Designing a minibinder for a Bacillaceae STAS domain protein

A lysine projects from a helix of the target, a STAS domain-containing protein from Bacillaceae, offering both a positive charge and a long hydrocarbon stem. Against it lies a 72-residue minibinder with two helices. All structures and outcomes here are computed, so they are likely but unverified predictions.

Target sequence: MSESQTPEEEIRQLRERVEECEKLIDELSTPIIPSIIPETMLVPLTGSLNEKRLDNIQKKVLFSIQKQKADTVLIDFTGISHLEVEELGLQNLIYRISELQAGLNLMGVETIFVGFKPNFAHEMVISGVDTTKFITHATFRDGLKYLMSKKGLEFIETEPAK

Starting binder: SSPEERRKAALRKMREFLLKYILPLIQSYARTVARLRADPGADPQDLEENEIVYNALDKQFKRKMREIDAAL

Predicted complex (target, then binder):
């Protein structure tokens, strides 16, 4: 039988593979999308939200606004339901998004939240978060309309090419 | 109460908000940076990103606190 590398070398190689997978997961789980709307970053959320993932989302958003010099972040919760936050709990999530919004506000960045399920909006109110300080819209489309109006932009229908 | 007292009360509430929400956030980043610096296996990009976020938050927090304290 051929002797393989030492157990220590095999463990090192496995750790490198795990690290590569974790980096890929981080990139896929925190998509920050440039927007056609100037100085705006889009952050669509999908999948389970746990403490580690929220830490990474917060870091990536705060880092990206430094690099891109954005003045607006739109965070889309359309893909987030009770199932995605079950382990963390809605009250912890509300605290964490309040923390993110506060950090963004300190940096001069406006945060727009869209796609909250009705129970999430209710929980925000009862948890003592002042939702009147949050710019929220039921849908991404409504949030986009608000942002375009604020920036003095509009879509103008043109004749399609034949 | 007088307008001046209301203005100072608003400034104190703003100061309390920064201490309640922003300072713990900064402290969390400081702890993460310290942990990553002490870990020889830490990802250098992860450390750099946490350092940039920490420095940006700390700078703006200190600036805002100085502005509030000077206005009180």
């Amino acid at each position: 039988m051929s002797e393989s590398q030492t157990p220590e070398e095999e463990i090192r190689q496995l750790r490198e593979r795990v690290e590569e997978c974790e980096k890929l997961i981080d990139e896929l789980s925190t998509p920050i999308i440039p927007s056609i709307i100037p100085e705006t970053m889009l952050v669509p959320l999908t999948g389970s939200l746990n403490e580690k993932r929220l830490d990474n989302i917060q870091k990536k958003v705060l880092f990206s606004i430094q690099k891109q010099k954005a003045d607006t972040v739109l965070i889309d919760f359309t893909g987030i339901s009770h199932l995605e936050v079950e382990e963390l709990g809605l009250q912890n999530l509300i605290y964490r998004i309040s923390e993110l919004q506060a950090g963004l506000n300190l940096m001069g960045v406006e945060t727009i939240f869209v796609g909250f399920k009705p129970n999430f909006a209710h929980e925000m109110v009862i948890s003592g978060v002042d939702t009147t300080k949050f710019i929220t819209h039921a849908t991404f489309r409504d949030g986009l309309k608000y942002l375009m109006s604020k920036k003095g932009l509009e879509f103008i229908e043109t004749e399609p090419a034949k | 109460s007088s307008p001046e007292e209301r203005r100072k009360a608003a400034l104190r509430k703003m100061r309390e908000f920064l201490l309640k929400y922003i300072l713990p956030l900064i402290q969390s980043y400081a702890r993460t940076v310290a942990r990553l610096r002490a870990d020889p296996g830490a990802d250098p990009q992860d450390l750099e990103e946490n350092e940039i976020v920490y420095n940006a938050l700390d700078k703006q927090f200190k600036r805002k606190m100085r502005e509030i304290d000077a206005a009180l």

Each candidate makes one replacement in the binder and is compared with the best design so far.

Does I52M make the binder less sticky toward the target? Prediction: yes, far less sticky. On the binder's second helix, I52 rests against target F63 and Q66, while methionine leaves the binder without a reliable placement. A compact, branched side chain may fit better here, and I52 stays.

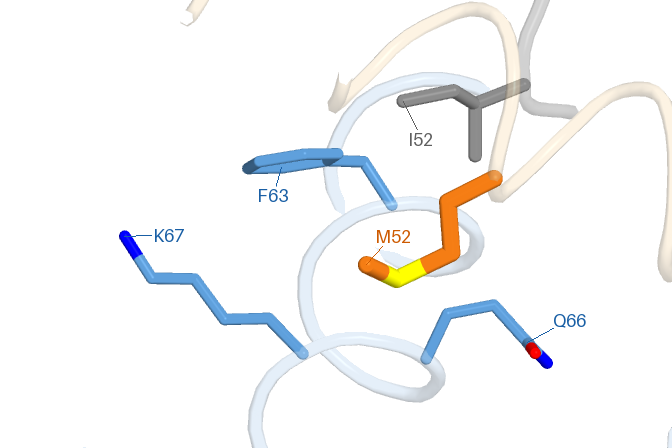
I52M near target F63, Q66 and K67, with the old side chain gray, the new one orange and target residues blue. Throughout, dashed lines are the polar contacts of just the one model drawn; a bond that most other predictions lack is treated as absent in the text.

Does binding get worse or better with Y29M? Prediction: much worse, most likely. On the binder's first helix, Y29 lies against target K59 and L62 and hydrogen-bonds to Q58 and the K59 backbone. The methionine candidate has no dependable pose, so the cause is uncertain. It is set aside.

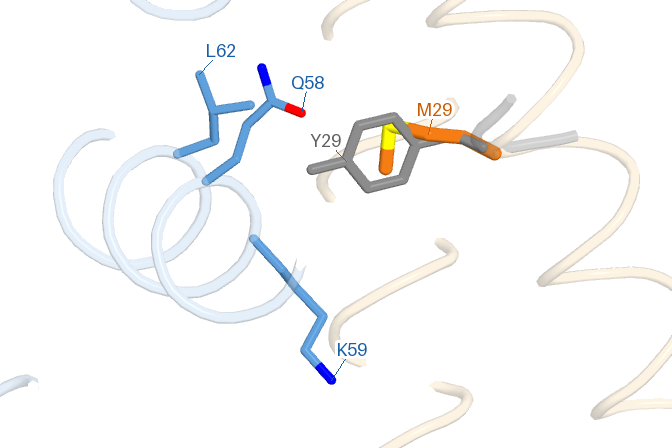
Y29M beside target Q58, K59 and L62.

Where does Y29F land relative to the best design so far? Prediction: above it. Removing the hydroxyl ends the hydrogen bonding, but the ring nestles against target Q58, K59 and L62. Binder Y21 also gains contact with target S98 and A102, and binder I22 with target L106. Closer packing may outweigh the lost bonds. Y29F is carried forward.

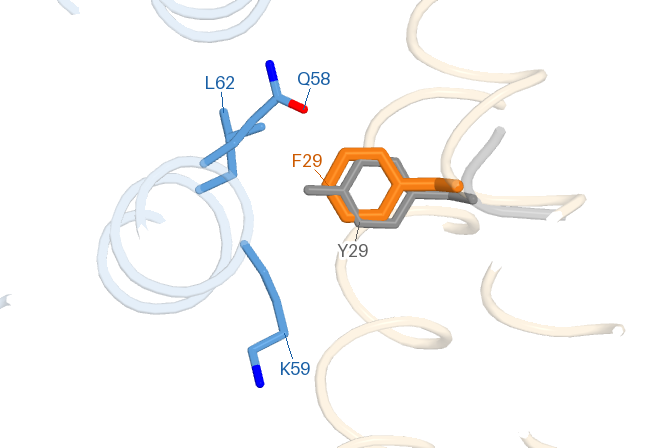
Y29F beside target Q58, K59 and L62.

Will the target be bound less tightly after E49Y? Prediction: yes, far less tightly. On the binder's second helix, E49 forms salt bridges with target K59 and K60 and leans on K59 and F63. With tyrosine, no convincing complex emerges, perhaps because a bulky neutral ring cannot replace the charge pairing. E49 stays.

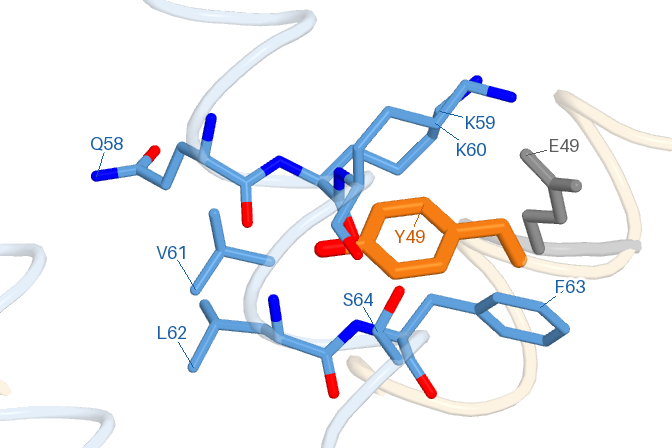
E49Y laid onto the earlier design's pose, near target K59, K60 and F63.

Which binds more tightly, the I22G candidate or the best design so far? Prediction: the I22G candidate. On the binder's first helix, I22 meets target A102 and L106, whereas glycine only grazes A102. Binder F17, L18 and L57 gain contact with target Q101, L106 and G103, respectively. In exchange, binder Y21 leaves target A102, binder F29 leaves target Q58, and binder E49 loses its bridge to target K60. Glycine usually costs helix stability, but removing bulk may let this helix settle closer. I22G is carried forward with Y29F.

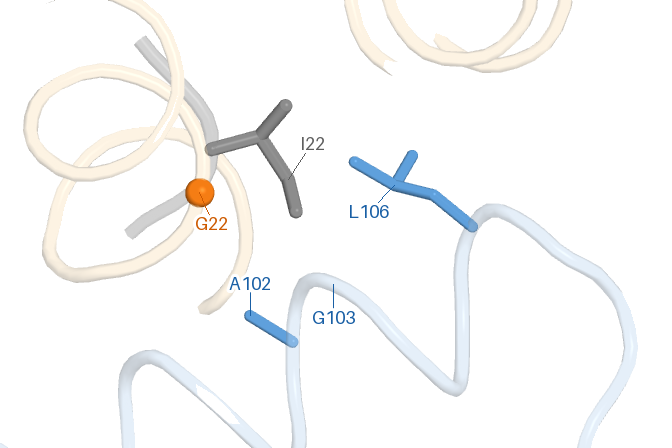
I22G opposite target A102, G103 and L106.

Does V53I make the binder less sticky? Prediction: no, about equally sticky. Valine on the binder's second helix sits against target L62 and F63. Isoleucine does too and also reaches K59, so the extra carbon seems to fit without helping. V53 stays.

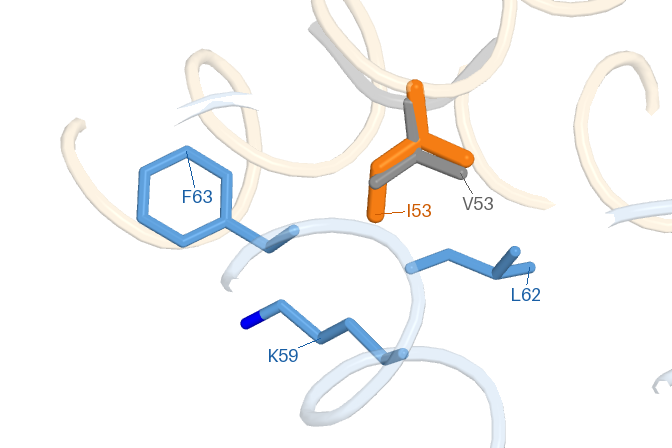
V53I near target K59, L62 and F63.

Is binding worse or better with Y21W? Prediction: most likely neither. On the binder's first helix, Y21 touches target Y95 and S98 and hydrogen-bonds to K133. The larger tryptophan keeps the packing and trades that bond for contact with target E99, possibly an even exchange. Y21 stays.

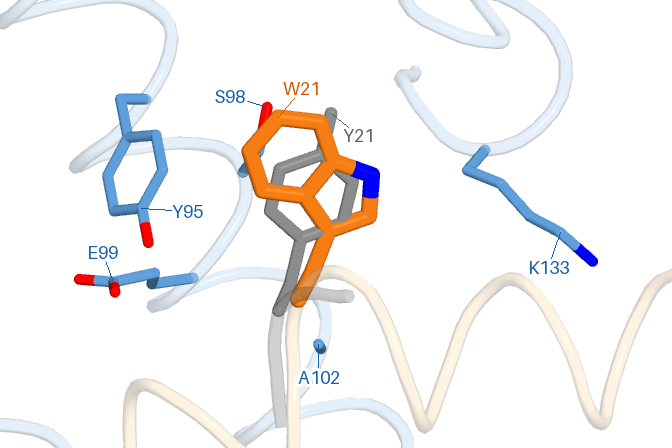
Y21W near target Y95, S98, E99 and K133.

Where does K20R rank against the best design so far? Prediction: on par. Lysine and arginine at this first-helix position both merely brush target Y95. Charge is preserved at the rim of the interface, which may be why little changes. K20 stays.

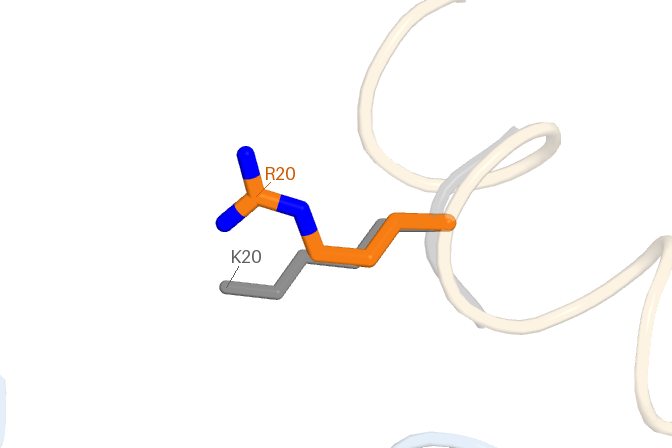
K20R, with no target residue close enough to draw.

Will F29M loosen the hold on the target? Prediction: no, it is about equally tight. Binder F29 rests on target K59 and L62, while methionine makes no lasting contact. Methionine here fared far worse in the starting design, so its effect seems to depend on context. Perhaps the fit allowed by binder G22 makes the ring less necessary. F29 stays.

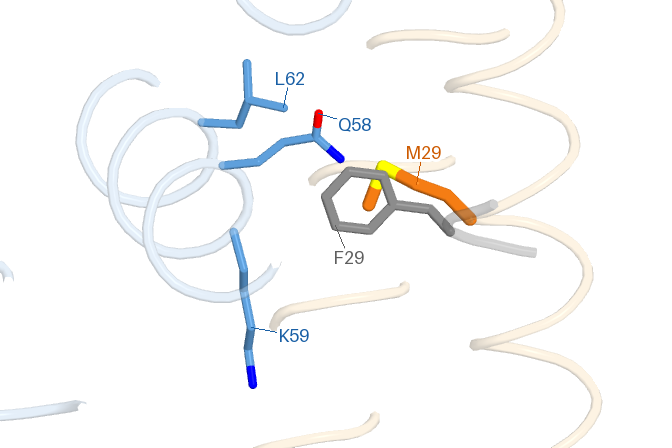
F29M beside target Q58, K59 and L62.

Which holds the target more tightly, the L25R candidate or the best design so far? Prediction: the best design so far. On the binder's first helix, L25 lies against target E99. Arginine keeps that contact and adds a salt bridge to target D55 and a hydrogen bond and packing with Q58, but comes near target R96. Repulsion between like charges, or the cost of burying a charge, may outweigh the new bonds. L25 stays.

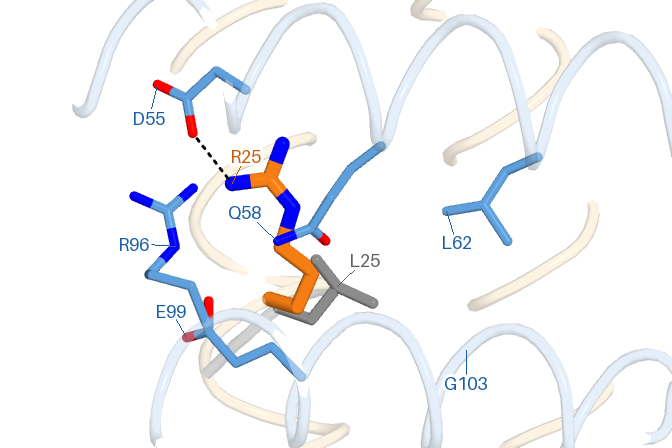
L25R among target D55, Q58, R96 and E99.

Is the binder less sticky with Q60V? Prediction: no, about as sticky as before. Both side chains reach from the binder's second helix to target L106, suggesting that this contact does not need glutamine's amide. Q60 stays.

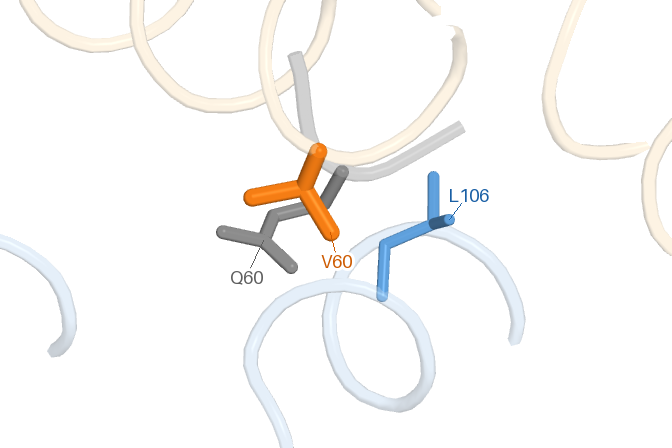
Q60V next to target L106.

Does Y21F worsen or improve binding? Prediction: probably neither. The ring still meets target Y95 and S98, but without a hydroxyl it cannot hydrogen-bond to K133. That bond therefore appears to contribute little. Y21 stays.

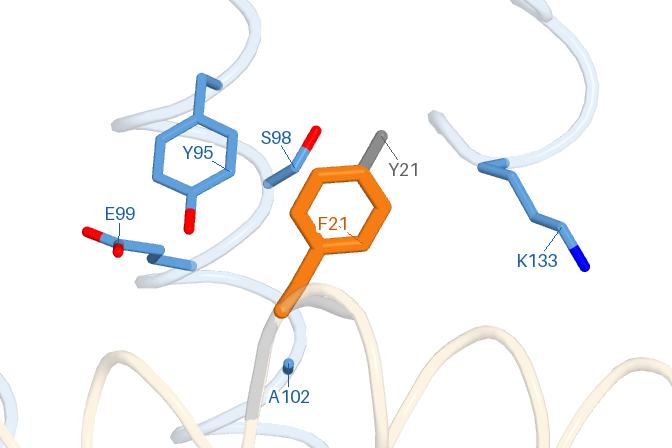
Y21F near target Y95, S98 and K133.

Where does F17A land beside the best design so far? Prediction: roughly level. On the binder's first helix, F17 covers target Q101 and A102. Alanine keeps neither contact, and binder L57 also parts from target L106. The contacts do not explain why these losses cost so little. F17 stays.

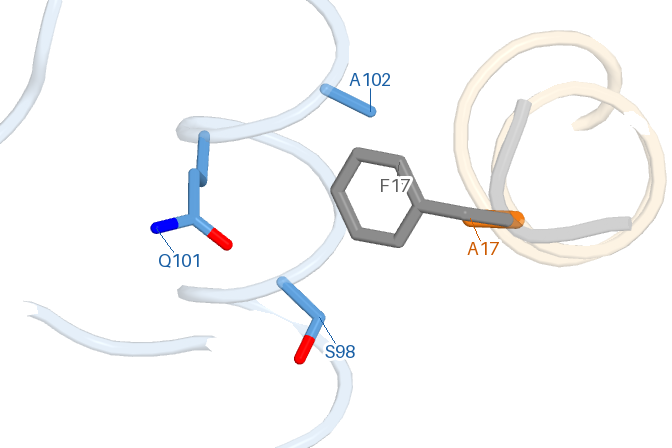
F17A near target S98, Q101 and A102.

Will the target be held less tightly after K8L? Prediction: no, about equally tightly. Early in the binder's first helix, neither lysine nor leucine engages the target consistently, so the new hydrophobic surface probably has nothing to grip. K8 stays.

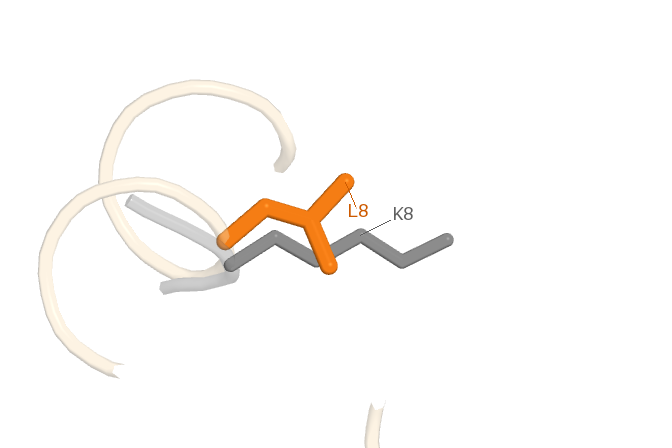
K8L, with no target residue near enough to show.

Which binds more tightly, the E16R candidate or the best design so far? Prediction: neither, as they look equivalent. This reverses a charge on the binder's first helix, but neither residue has a stable partner on the target, which plausibly explains the tie. E16 stays.

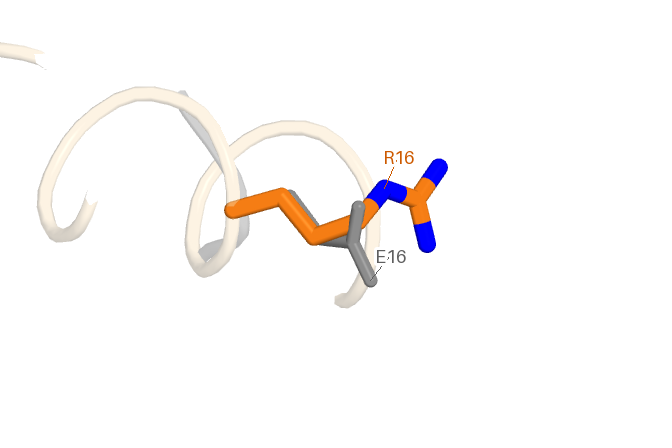
E16R, with no target residue within drawing range.

Does A56D reduce stickiness toward the target? Prediction: no, it is much the same. Alanine on the binder's second helix touches target Q66. Aspartate also reaches target M107, and binder F17 picks up target K133. Placing a charge beside a nonpolar methionine may offset the added contact. A56 stays.

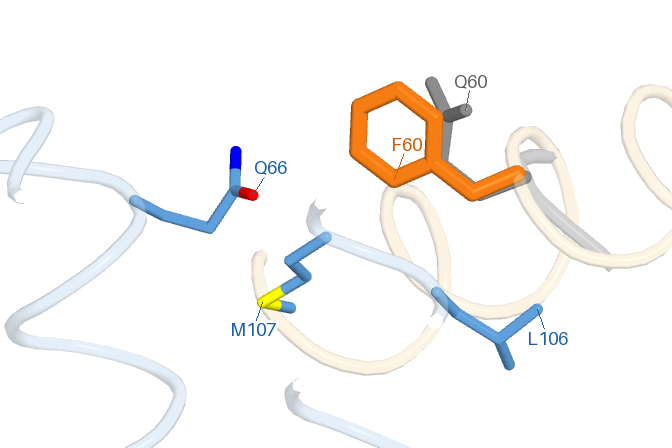
A56D beside target Q66 and M107.

Does binding get worse or better with M14E? Prediction: most likely neither. Methionine on the binder's first helix only skims target N105, and glutamate skims N105 and K133. No salt bridge forms with that lysine, so the new charge probably adds little. M14 stays.

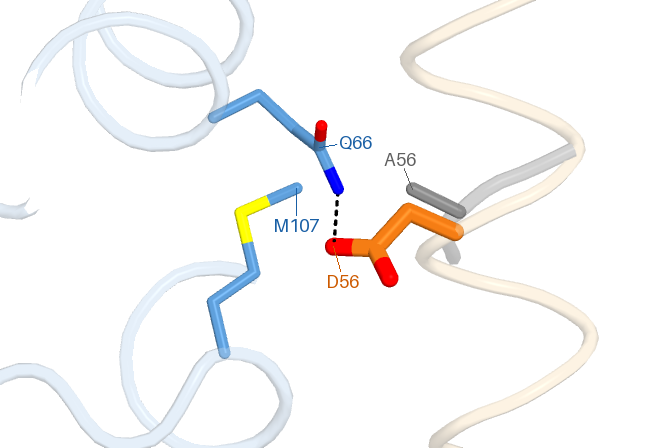
M14E near target N105 and K133.

Where does Q60F stand relative to the best design so far? Prediction: on par. Glutamine touches target L106, whereas the ring spans L106 and M107. Binder L57 meanwhile loses target L106, so hydrophobic packing may simply be redistributed. Q60 stays.

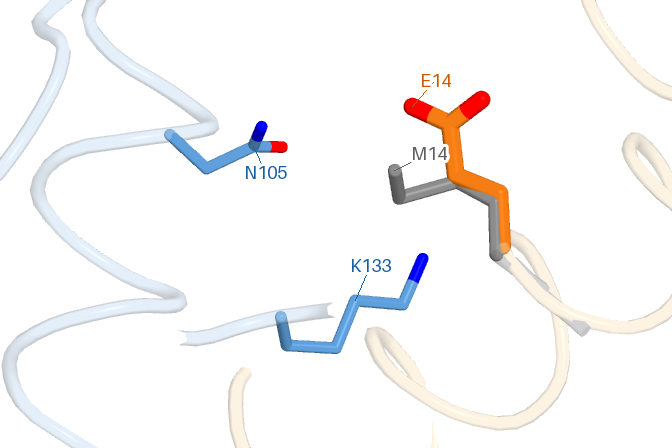
Q60F near target Q66, L106 and M107.

Will the target be bound less tightly after Y21K? Prediction: no, about equally tightly. Lysine loses the hydrogen bond to target K133 but still lies along Y95 and S98. Its long stem can apparently stand in for a ring. Y21 stays.

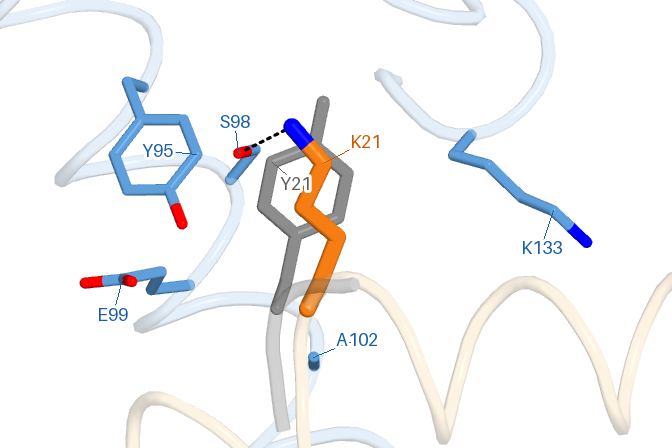
Y21K near target Y95, S98 and K133.

The best design overall is Y29F+I22G. It is predicted to bind far better than the start, with a confidently modelled interface.

Final binder: SSPEERRKAALRKMREFLLKYGLPLIQSFARTVARLRADPGADPQDLEENEIVYNALDKQFKRKMREIDAAL

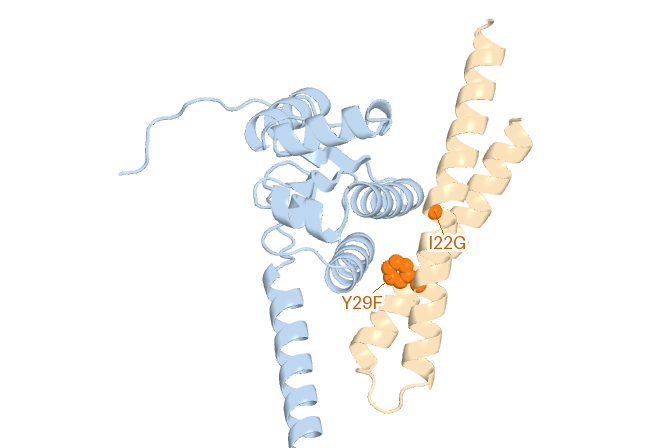
The final complex, with the target pale blue, the binder pale orange and the Y29F+I22G replacements as orange spheres.

The predictions favor a binder that packs against target L62, F63 and L106 and offers acidic partners to nearby lysines. In the binder, E49 and D46 pair with target K59, and D43 with target K23. Branched hydrophobic residues suit binder positions 52 and 53, while binder L18, L57 and F61 gather around target L106. On the first helix, the favored choices are glycine over isoleucine at 22, leucine over arginine at 25, and phenylalanine over tyrosine at 29. Binder positions 8, 14, 16, 17, 20, 21, 56 and 60 tolerate the replacements tried.

The predictions disfavor methionine at binder position 52, tyrosine at 49, arginine near target R96, and methionine at 29 while isoleucine occupies 22. Across these candidates, a close fit appears to matter more than extra hydrogen bonds.